# A nanobody against YjbR

The starting design is a 114-residue nanobody that sits on the YjbR protein of *Paucidesulfovibrio* using its three CDR loops and part of its framework. Structures and outcomes here are computed rather than measured, with each effect resting on a predicted interface.

Target sequence: MADDFRTLLKEAYRSPDGWGRTYEELKVGGVFTLSVQASDTHSSTPEEILDDPFQYEAFEVTLSQDDAPFIDTPGKGAWDELKQRPWAEKFGRGYIAGVRVAEYLPVAEVQRVFDDLEAYAENKGK

Starting nanobody: QVQLVETGGGLVQPGGSLRLSCTASGFDVGLFSMTWYRQAPGKQRELVAVIYSGDDKTNYTDSVRGRFTISRDNTKNMVYLQMNSLKPEDTAVYYCNVLGGPSWGQGTQVTVSS

Modelled complex:
Amino acid sequence: MADDFRTLLKEAYRSPDGWGRTYEELKVGGVFTLSVQASDTHSSTPEEILDDPFQYEAFEVTLSQDDAPFIDTPGKGAWDELKQRPWAEKFGRGYIAGVRVAEYLPVAEVQRVFDDLEAYAENKGK
Amino acid sequence: QVQLVETGGGLVQPGGSLRLSCTASGFDVGLFSMTWYRQAPGKQRELVAVIYSGDDKTNYTDSVRGRFTISRDNTKNMVYLQMNSLKPEDTAVYYCNVLGGPSWGQGTQVTVSS
């Protein structure tokens, strides 16, 4: 069951010396890889390592498209369609071309992104 | 300690080849989507290649597709970028990372010049 994305977050590694903590990636609908992170080295609220993901108010999110030209490739990537979603304004160019990154993304918006990507992937899987 | 160390950069003529290596410690590269990024002076860092967790499918930015190949060796905990048919526009510092990871190494300089 995946009604709340925070129940899916599993810690993959944690550095005692300040390299942060990384949750495992989320695979959404077989077409997206979603990195949802919160730690002392990510753009999360708070910027601390907390054991309970439900204690965060906001996460850093990186959105990548599997198996296609990168998500933001004009005319080919899924961003041409996804950029029209209300949450998309939070996903500027961020640090890096080739993915979409949202910093300090509120929990409700992360959930909306997750749900929208599942629905999008289900329609494309037809 | 989580560490990513890039090696294998250098000066090469156009049309040449280089193989970049990324040595990881503190985590298993096979559990994550691994990436190569590059940054040229005055430009934004860009994703060049990714090898995805689970099925090892790969993807590339259009300007390097067919010329660059990302791969990994889970037994050595290493990620590679084979760079063929190099062009002056490939000149940059190259970095490996975990997709969405906060950690950046020093990178390795690739310079393509006649």
């Amino acid at each position: 069951m995946a009604d709340d994305f925070r129940t899916l977050l599993k810690e993959a590694y944690r550095s005692p010396d300040g390299w942060g903590r990384t949750y495992e990636e989320l695979k959404v609908g077989g077409v997206f890889t979603l990195s949802v992170q919160a730690s002392d080295t990510h753009s999360s609220t708070p910027e601390e390592i907390l054991d309970d993901p439900f204690q965060y108010e906001a996460f850093e999110v990186t959105l990548s498209q599997d198996d296609a030209p990168f998500i933001d490739t004009p005319g080919k990537g899924a961003w041409d369609e996804l950029k029209q979603r209300p949450w998309a304004e939070k996903f500027g160019r961020g640090y890096i071309a080739g993915v979409r990154v949202a910093e300090y993304l509120p929990v409700a918006e992360v959930q909306r992104v997750f749900d929208d990507l599942e629905a999008y992937a289900e329609n494309k899987g037809k | 300690q989580v560490q990513l160390v890039e090696t294998g950069g250098g000066l090469v003529q156009p049309g040449g080849s280089l193989r970049l290596s990324c040595t990881a410690s503190g985590f298993d590269v096979g559990l994550f989507s691994m990436t190569w990024y590059r940054q040229a002076p005055g430009k934004q860092r860009e994703l060049v290649a990714v090898i995805y967790s689970g099925d090892d499918k790969t993807n590339y930015t259009d300007s390097v597709r067919g010329r660059f190949t990302i791969s990994r060796d889970n037994t050595k905990n290493m990620v590679y970028l084979q760079m063929n048919s190099l062009k002056p526009e490939d000149t940059a510092v190259y970095y490996c990372n975990v997709l969405g990871g906060p950690s950046w190494g020093q990178g390795t300089q690739v310079t393509v010049s006649s």

Numbering runs sequentially along each chain, not by an antibody scheme. In CDR1, Phe27 and Phe32 rest on target Tyr13, and Ser33 hydrogen-bonds to target Glu25. CDR2 reaches the target's Ser64–Phe70 stretch, while Leu99 of CDR3 lies on target strand residues Thr33 and Ser64. Framework Arg45 and Leu47 form backbone hydrogen bonds with target Ala97.

Each variant is compared with the baseline, the best design so far. All substitutions are in the binder.

## CDR3 and CDR1

Q: Is leucine 99 to histidine, with serine 103 to aspartate, favourable or unfavourable for binding?

A: Strongly unfavourable, the prediction says. Leu99 packs against target Thr33 and Ser64, and Ser103 grazes target Trp19, but the variant has no reliable pose. Added polarity at either site could be responsible.

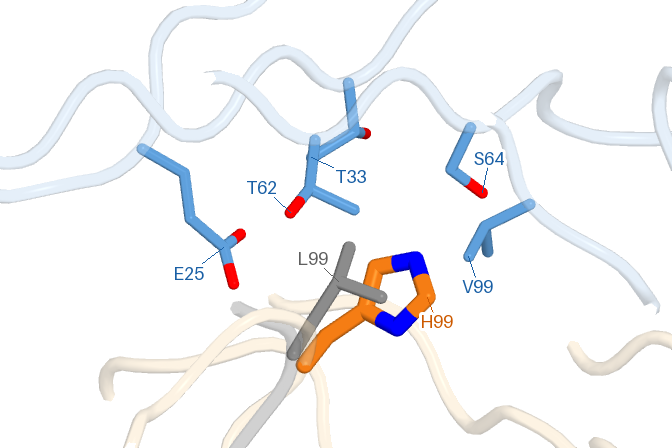
Leucine 99 to histidine is overlaid on the earlier pose near target Thr33 and Ser64, with the old side chain gray, the new one orange and target residues blue. Throughout, dashed lines are the polar contacts of just the one model drawn; the text follows the consensus of the predictions, so the two can differ.

Q: I can only afford variants that improve binding. Does serine 33 to aspartate, with glycine 100 to tyrosine, qualify?

A: It doesn't; predicted binding falls sharply, and no dependable pose emerges. Aspartate would bring negative charge to target Glu25, Ser33's hydrogen-bond partner. Tyrosine adds bulk where Gly100 skims target Ser35, His42 and Thr62. Either could hurt.

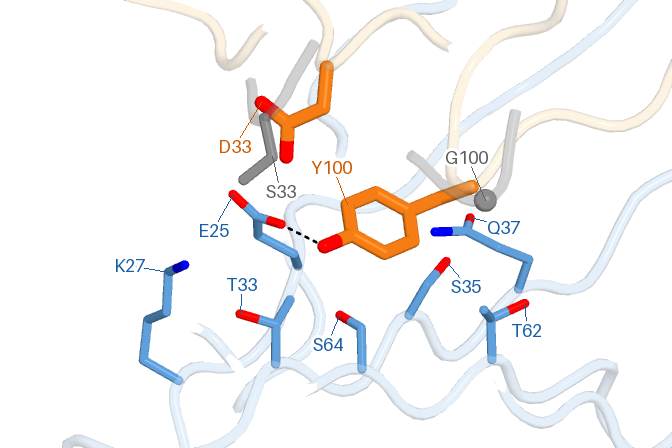
Serine 33 to aspartate and glycine 100 to tyrosine are shown with target Glu25, Ser35 and Thr62.

Q: Could phenylalanine 27 to tryptophan, with serine 103 to asparagine, give a tighter hold on the target?

A: No, the modelled hold stays similar. Trp27 rests on target Tyr13 as phenylalanine does, and position 103 trades a faint touch on target Trp19 for one on Thr41. The baseline stays.

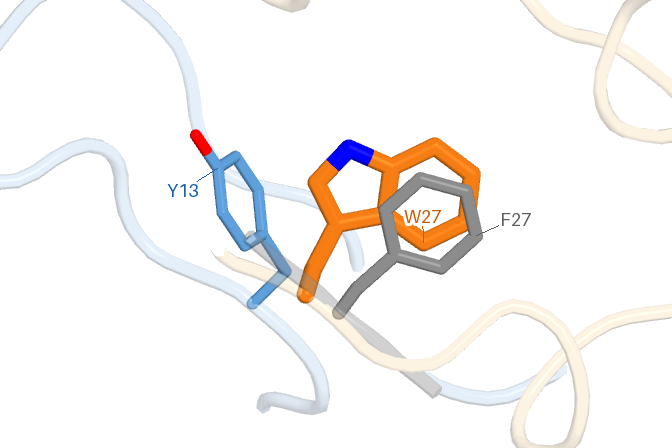
Phenylalanine 27 to tryptophan is shown beside target Tyr13.

Q: Would phenylalanine 32 to isoleucine be preferred over the baseline for engaging the target?

A: Yes, it is predicted to bind better and becomes the baseline. Phe32 lies against target Ala12, Tyr13 and Thr22, whereas Ile32 keeps only Ala12, and binder Val2 gains target Ser15. The smaller side chain may let this edge settle more comfortably.

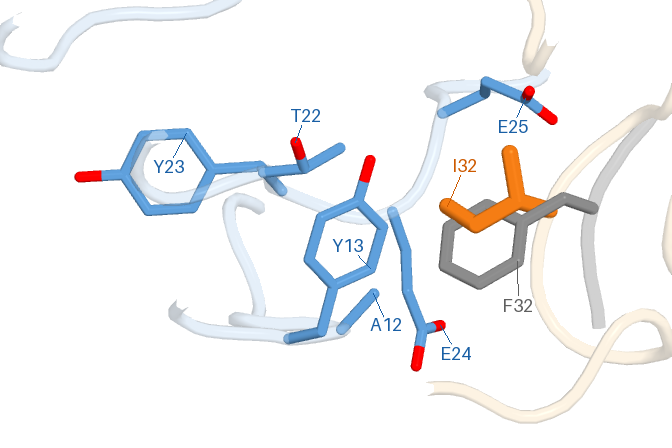
Phenylalanine 32 to isoleucine is shown with target Ala12, Tyr13 and Thr22.

Q: Hypothetically, would leucine 99 to phenylalanine, with glycine 101 to proline, make binding worse or better?

A: Better, by prediction, and both substitutions carry forward. Phe99 keeps target Thr33 and Ser64, exchanging Glu25 for hydrophobic Val99. Position 101 moves from brushing target Trp19 to brushing His42, and binder Gly100 gains a backbone hydrogen bond to His42. Binder Val50 loses target Phe70, and Ser53 loses its bond to Glu25. The ring may fill space while proline stiffens the loop, but their contributions cannot be separated.

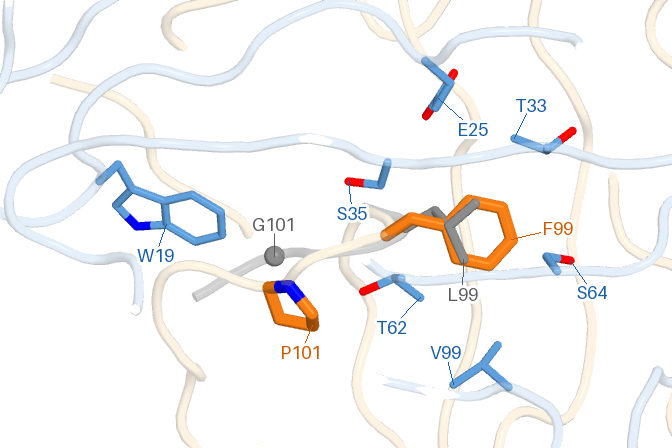
Leucine 99 to phenylalanine and glycine 101 to proline are shown with target Trp19, Thr33, Ser64 and Val99.

Q: Is proline 102 to serine favourable or unfavourable?

A: Unfavourable in the model. Pro102 packs on target Trp19. Serine instead hydrogen-bonds to that residue's backbone and meets target Thr41 and His42, while binder Gly100 loses its bond to His42. New hydrogen bonds, including some from binder Val2 and Ser53, apparently cannot replace proline's packing and rigidity.

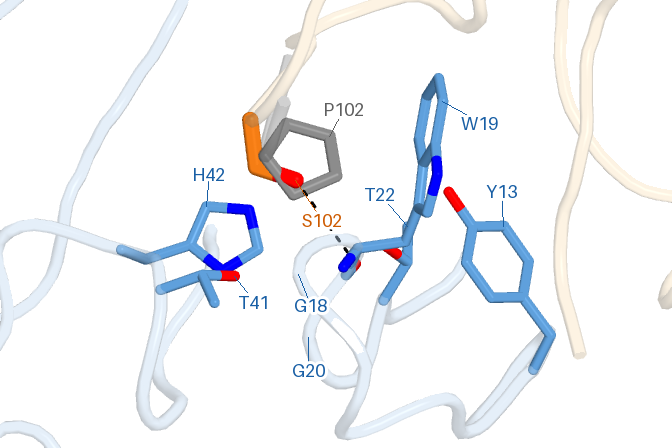
Proline 102 to serine is shown with target Trp19, Thr41 and His42.

Q: On a budget reserved for improvements, does phenylalanine 99 to arginine qualify?

A: It doesn't; expected binding drops steeply. Phe99 sits against target Thr33, Ser64 and Val99, and with arginine the complex cannot be placed confidently. This uncharged patch probably suits a hydrophobic side chain better than a charged one.

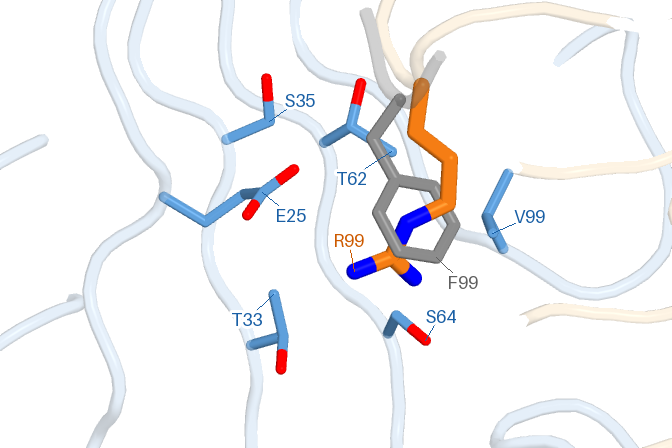
Phenylalanine 99 to arginine is overlaid on the earlier pose near target Thr33, Ser64 and Val99.

Q: Could proline 102 to valine tighten the hold?

A: No, the predicted hold is much looser. Valine makes no consistent target contact, binder Ser103 also leaves target Trp19, and Gly100's bond to target His42 disappears. Since polar serine and nonpolar valine both lose that bond, proline likely matters for the loop's shape.

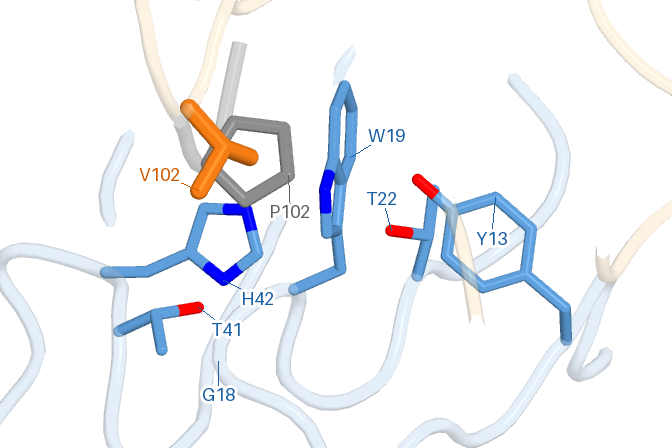
Proline 102 to valine is shown with target Trp19 and His42.

Q: Would leucine 31 to isoleucine be preferred over the baseline?

A: Yes, modelled binding is better, and this becomes the baseline. Leu31 touches target Ala12 and Glu24; Ile31 touches just Ala12. Withdrawing a nonpolar group from an acid may help, though the contacts offer little explanation.

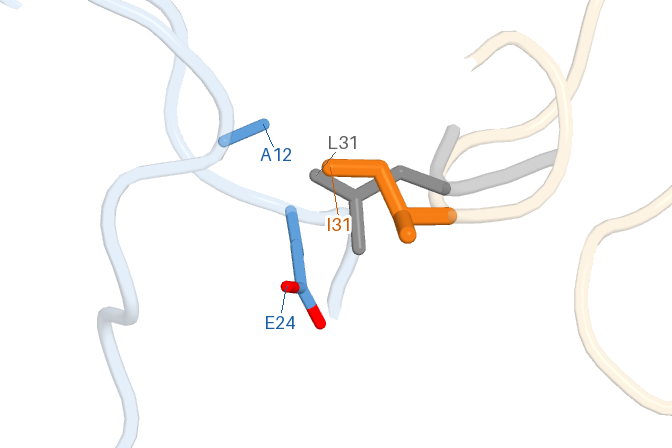
Leucine 31 to isoleucine is shown with target Ala12 and Glu24.

## CDR2 and the neighbouring loops

Q: Would tyrosine 52 to phenylalanine make the binder worse or better?

A: Worse, as computed. Tyr52 packs on target Asp66 and hydrogen-bonds to its backbone. Phenylalanine keeps the packing and adds target Thr33, but lacks the hydroxyl for that bond, which may account for some of the loss.

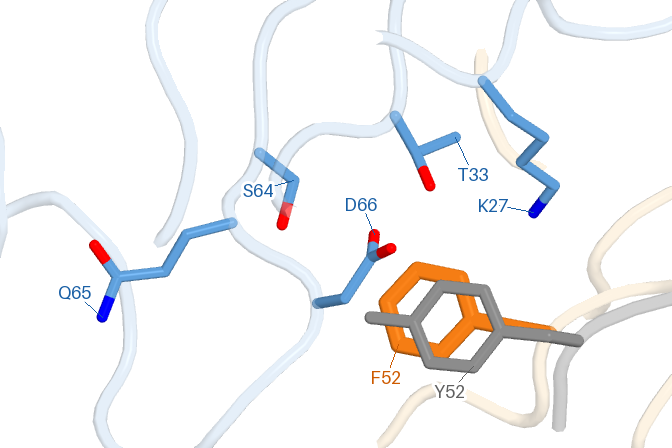
Tyrosine 52 to phenylalanine is shown with target Thr33 and Asp66.

Q: Is asparagine 59 to glycine, with glycine 100 to arginine, favourable or unfavourable?

A: The prediction is strongly unfavourable, with no trustworthy pose. Glycine removes a side chain that bonds to the backbone of target Gln65 and Asp66 and rests on Phe70. Arginine may also crowd the turn beside target His42. Neither can be blamed alone.

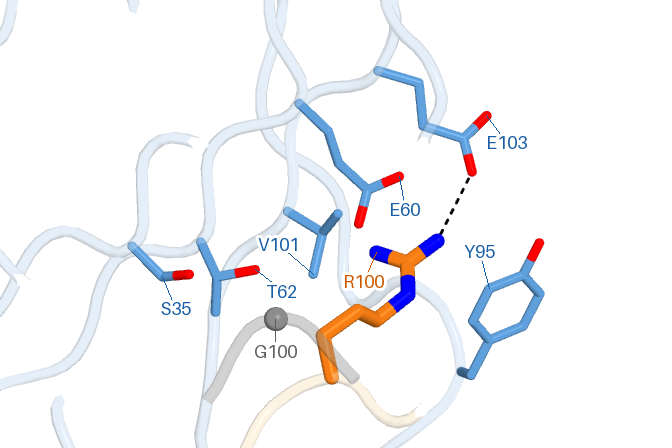
Glycine 100 to arginine is shown with target Ser35, Glu60, Thr62 and Tyr95.

Q: If only improvements get funded, does serine 53 to lysine qualify?

A: It doesn't; predicted binding goes far down, and the pose becomes uncertain. Ser53 only grazes target Glu25 and Lys27. Lysine might seem a partner for the glutamate, but it may be too long or be repelled by Lys27.

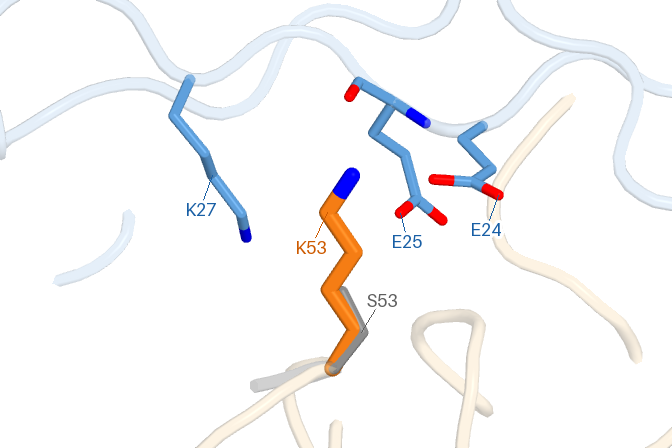
Serine 53 to lysine is overlaid on the earlier pose near target Glu24, Glu25 and Lys27.

Q: Could proline 101 to phenylalanine give a firmer grip?

A: No, a much looser one is expected. In this baseline Pro101 rests on target Ile96. Phenylalanine goes to target Trp19 instead, and binder Pro102 and Ser103 both lose that tryptophan, suggesting the large ring displaces its neighbours.

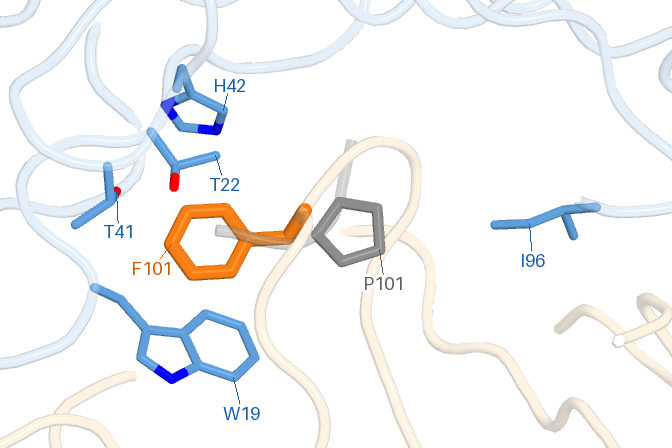
Proline 101 to phenylalanine is shown with target Trp19 and Ile96.

Q: Would serine 33 to histidine, with glycine 100 to glutamine, be preferred over the baseline?

A: No, the baseline is predicted to bind far better, and the variant finds no convincing pose. Both substitutions enlarge small residues that hydrogen-bond to the target, Ser33 to Glu25 and Gly100 to His42. Crowding at either site is plausible.

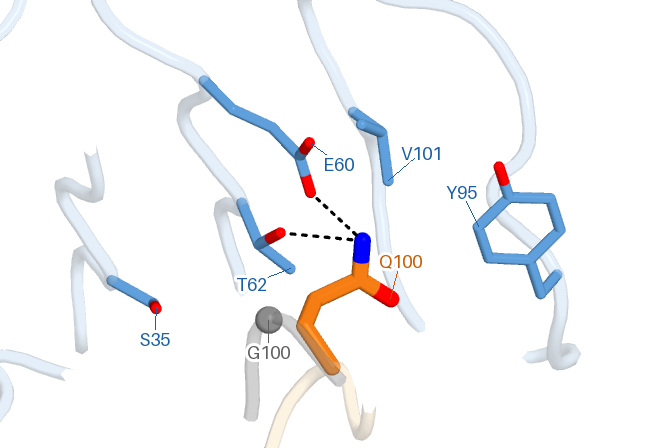
Glycine 100 to glutamine is shown with target Ser35, Glu60, Thr62 and Tyr95.

Q: Hypothetically, would glycine 100 to proline make binding worse or better?

A: Much worse in the model. Proline touches target His42 without glycine's backbone hydrogen bond, and the pose shifts. The framework gains some packing through Leu47, but Tyr37 loses target Ile96 and Gln44 loses its bond to target Gly94. The turn probably needs glycine's small size and flexibility.

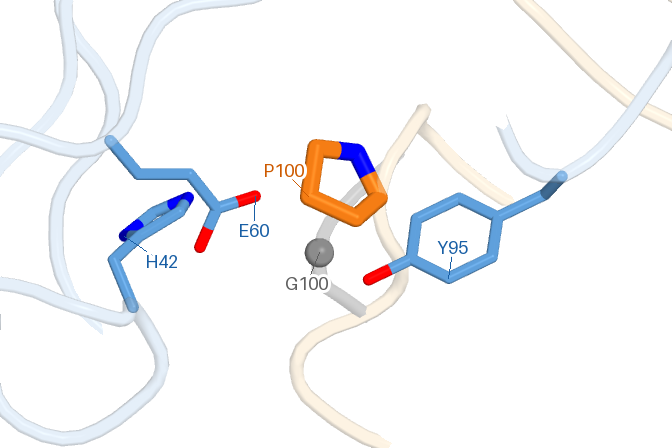
Glycine 100 to proline is shown near target His42, Glu60 and Tyr95, with the old binder laid onto the new pose.

Q: Is tyrosine 52 to tryptophan favourable or unfavourable?

A: Unfavourable, by prediction. Tryptophan keeps both the packing and the hydrogen bond at target Asp66 and adds Thr33, but binder Asn59 loses its bond to target Gln65. Keeping the Asp66 bond is therefore not enough; tyrosine's particular fit seems to matter.

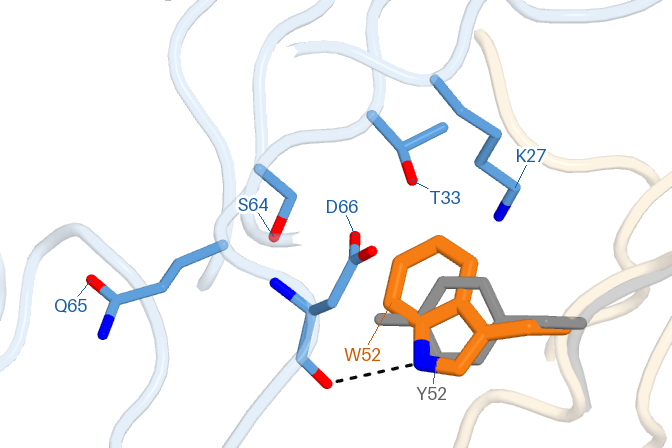
Tyrosine 52 to tryptophan is shown with target Thr33, Gln65 and Asp66.

## The whole interface

The best design carries Ile31, Ile32, Phe99 and Pro101. Its modelled interface is confident, and it is predicted to bind far better than the start.

Final nanobody: QVQLVETGGGLVQPGGSLRLSCTASGFDVGIISMTWYRQAPGKQRELVAVIYSGDDKTNYTDSVRGRFTISRDNTKNMVYLQMNSLKPEDTAVYYCNVFGPPSWGQGTQVTVSS

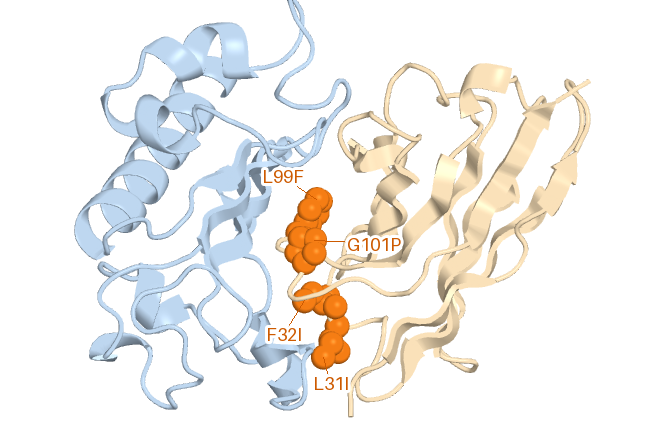
The final complex shows the target in pale blue, the binder in pale orange and the side chains changed from the start as orange spheres.

The predictions favour a CDR3 with hydrophobic Phe99 on target Thr33, Ser64 and Val99, then Gly100 bonded to target His42, Pro101 on Ile96 and Pro102 on Trp19. In CDR1 they favour isoleucine at 31 and 32, near target Ala12. In CDR2, tyrosine suits position 52 against target Asp66, and small serine suits 53.

Binder Ser33 and Asn59 supply hydrogen bonds that look worth keeping, although neither is tested alone. The framework's contacts with target Phe70 and Gly94–Ala97 also carry the modelled interface.

The predictions argue against arginine at 99, lysine at 53, a bulky ring at 101, and replacing Tyr52, Gly100 or Pro102. Throughout, a well-fitting side chain appears to count for more than extra contacts.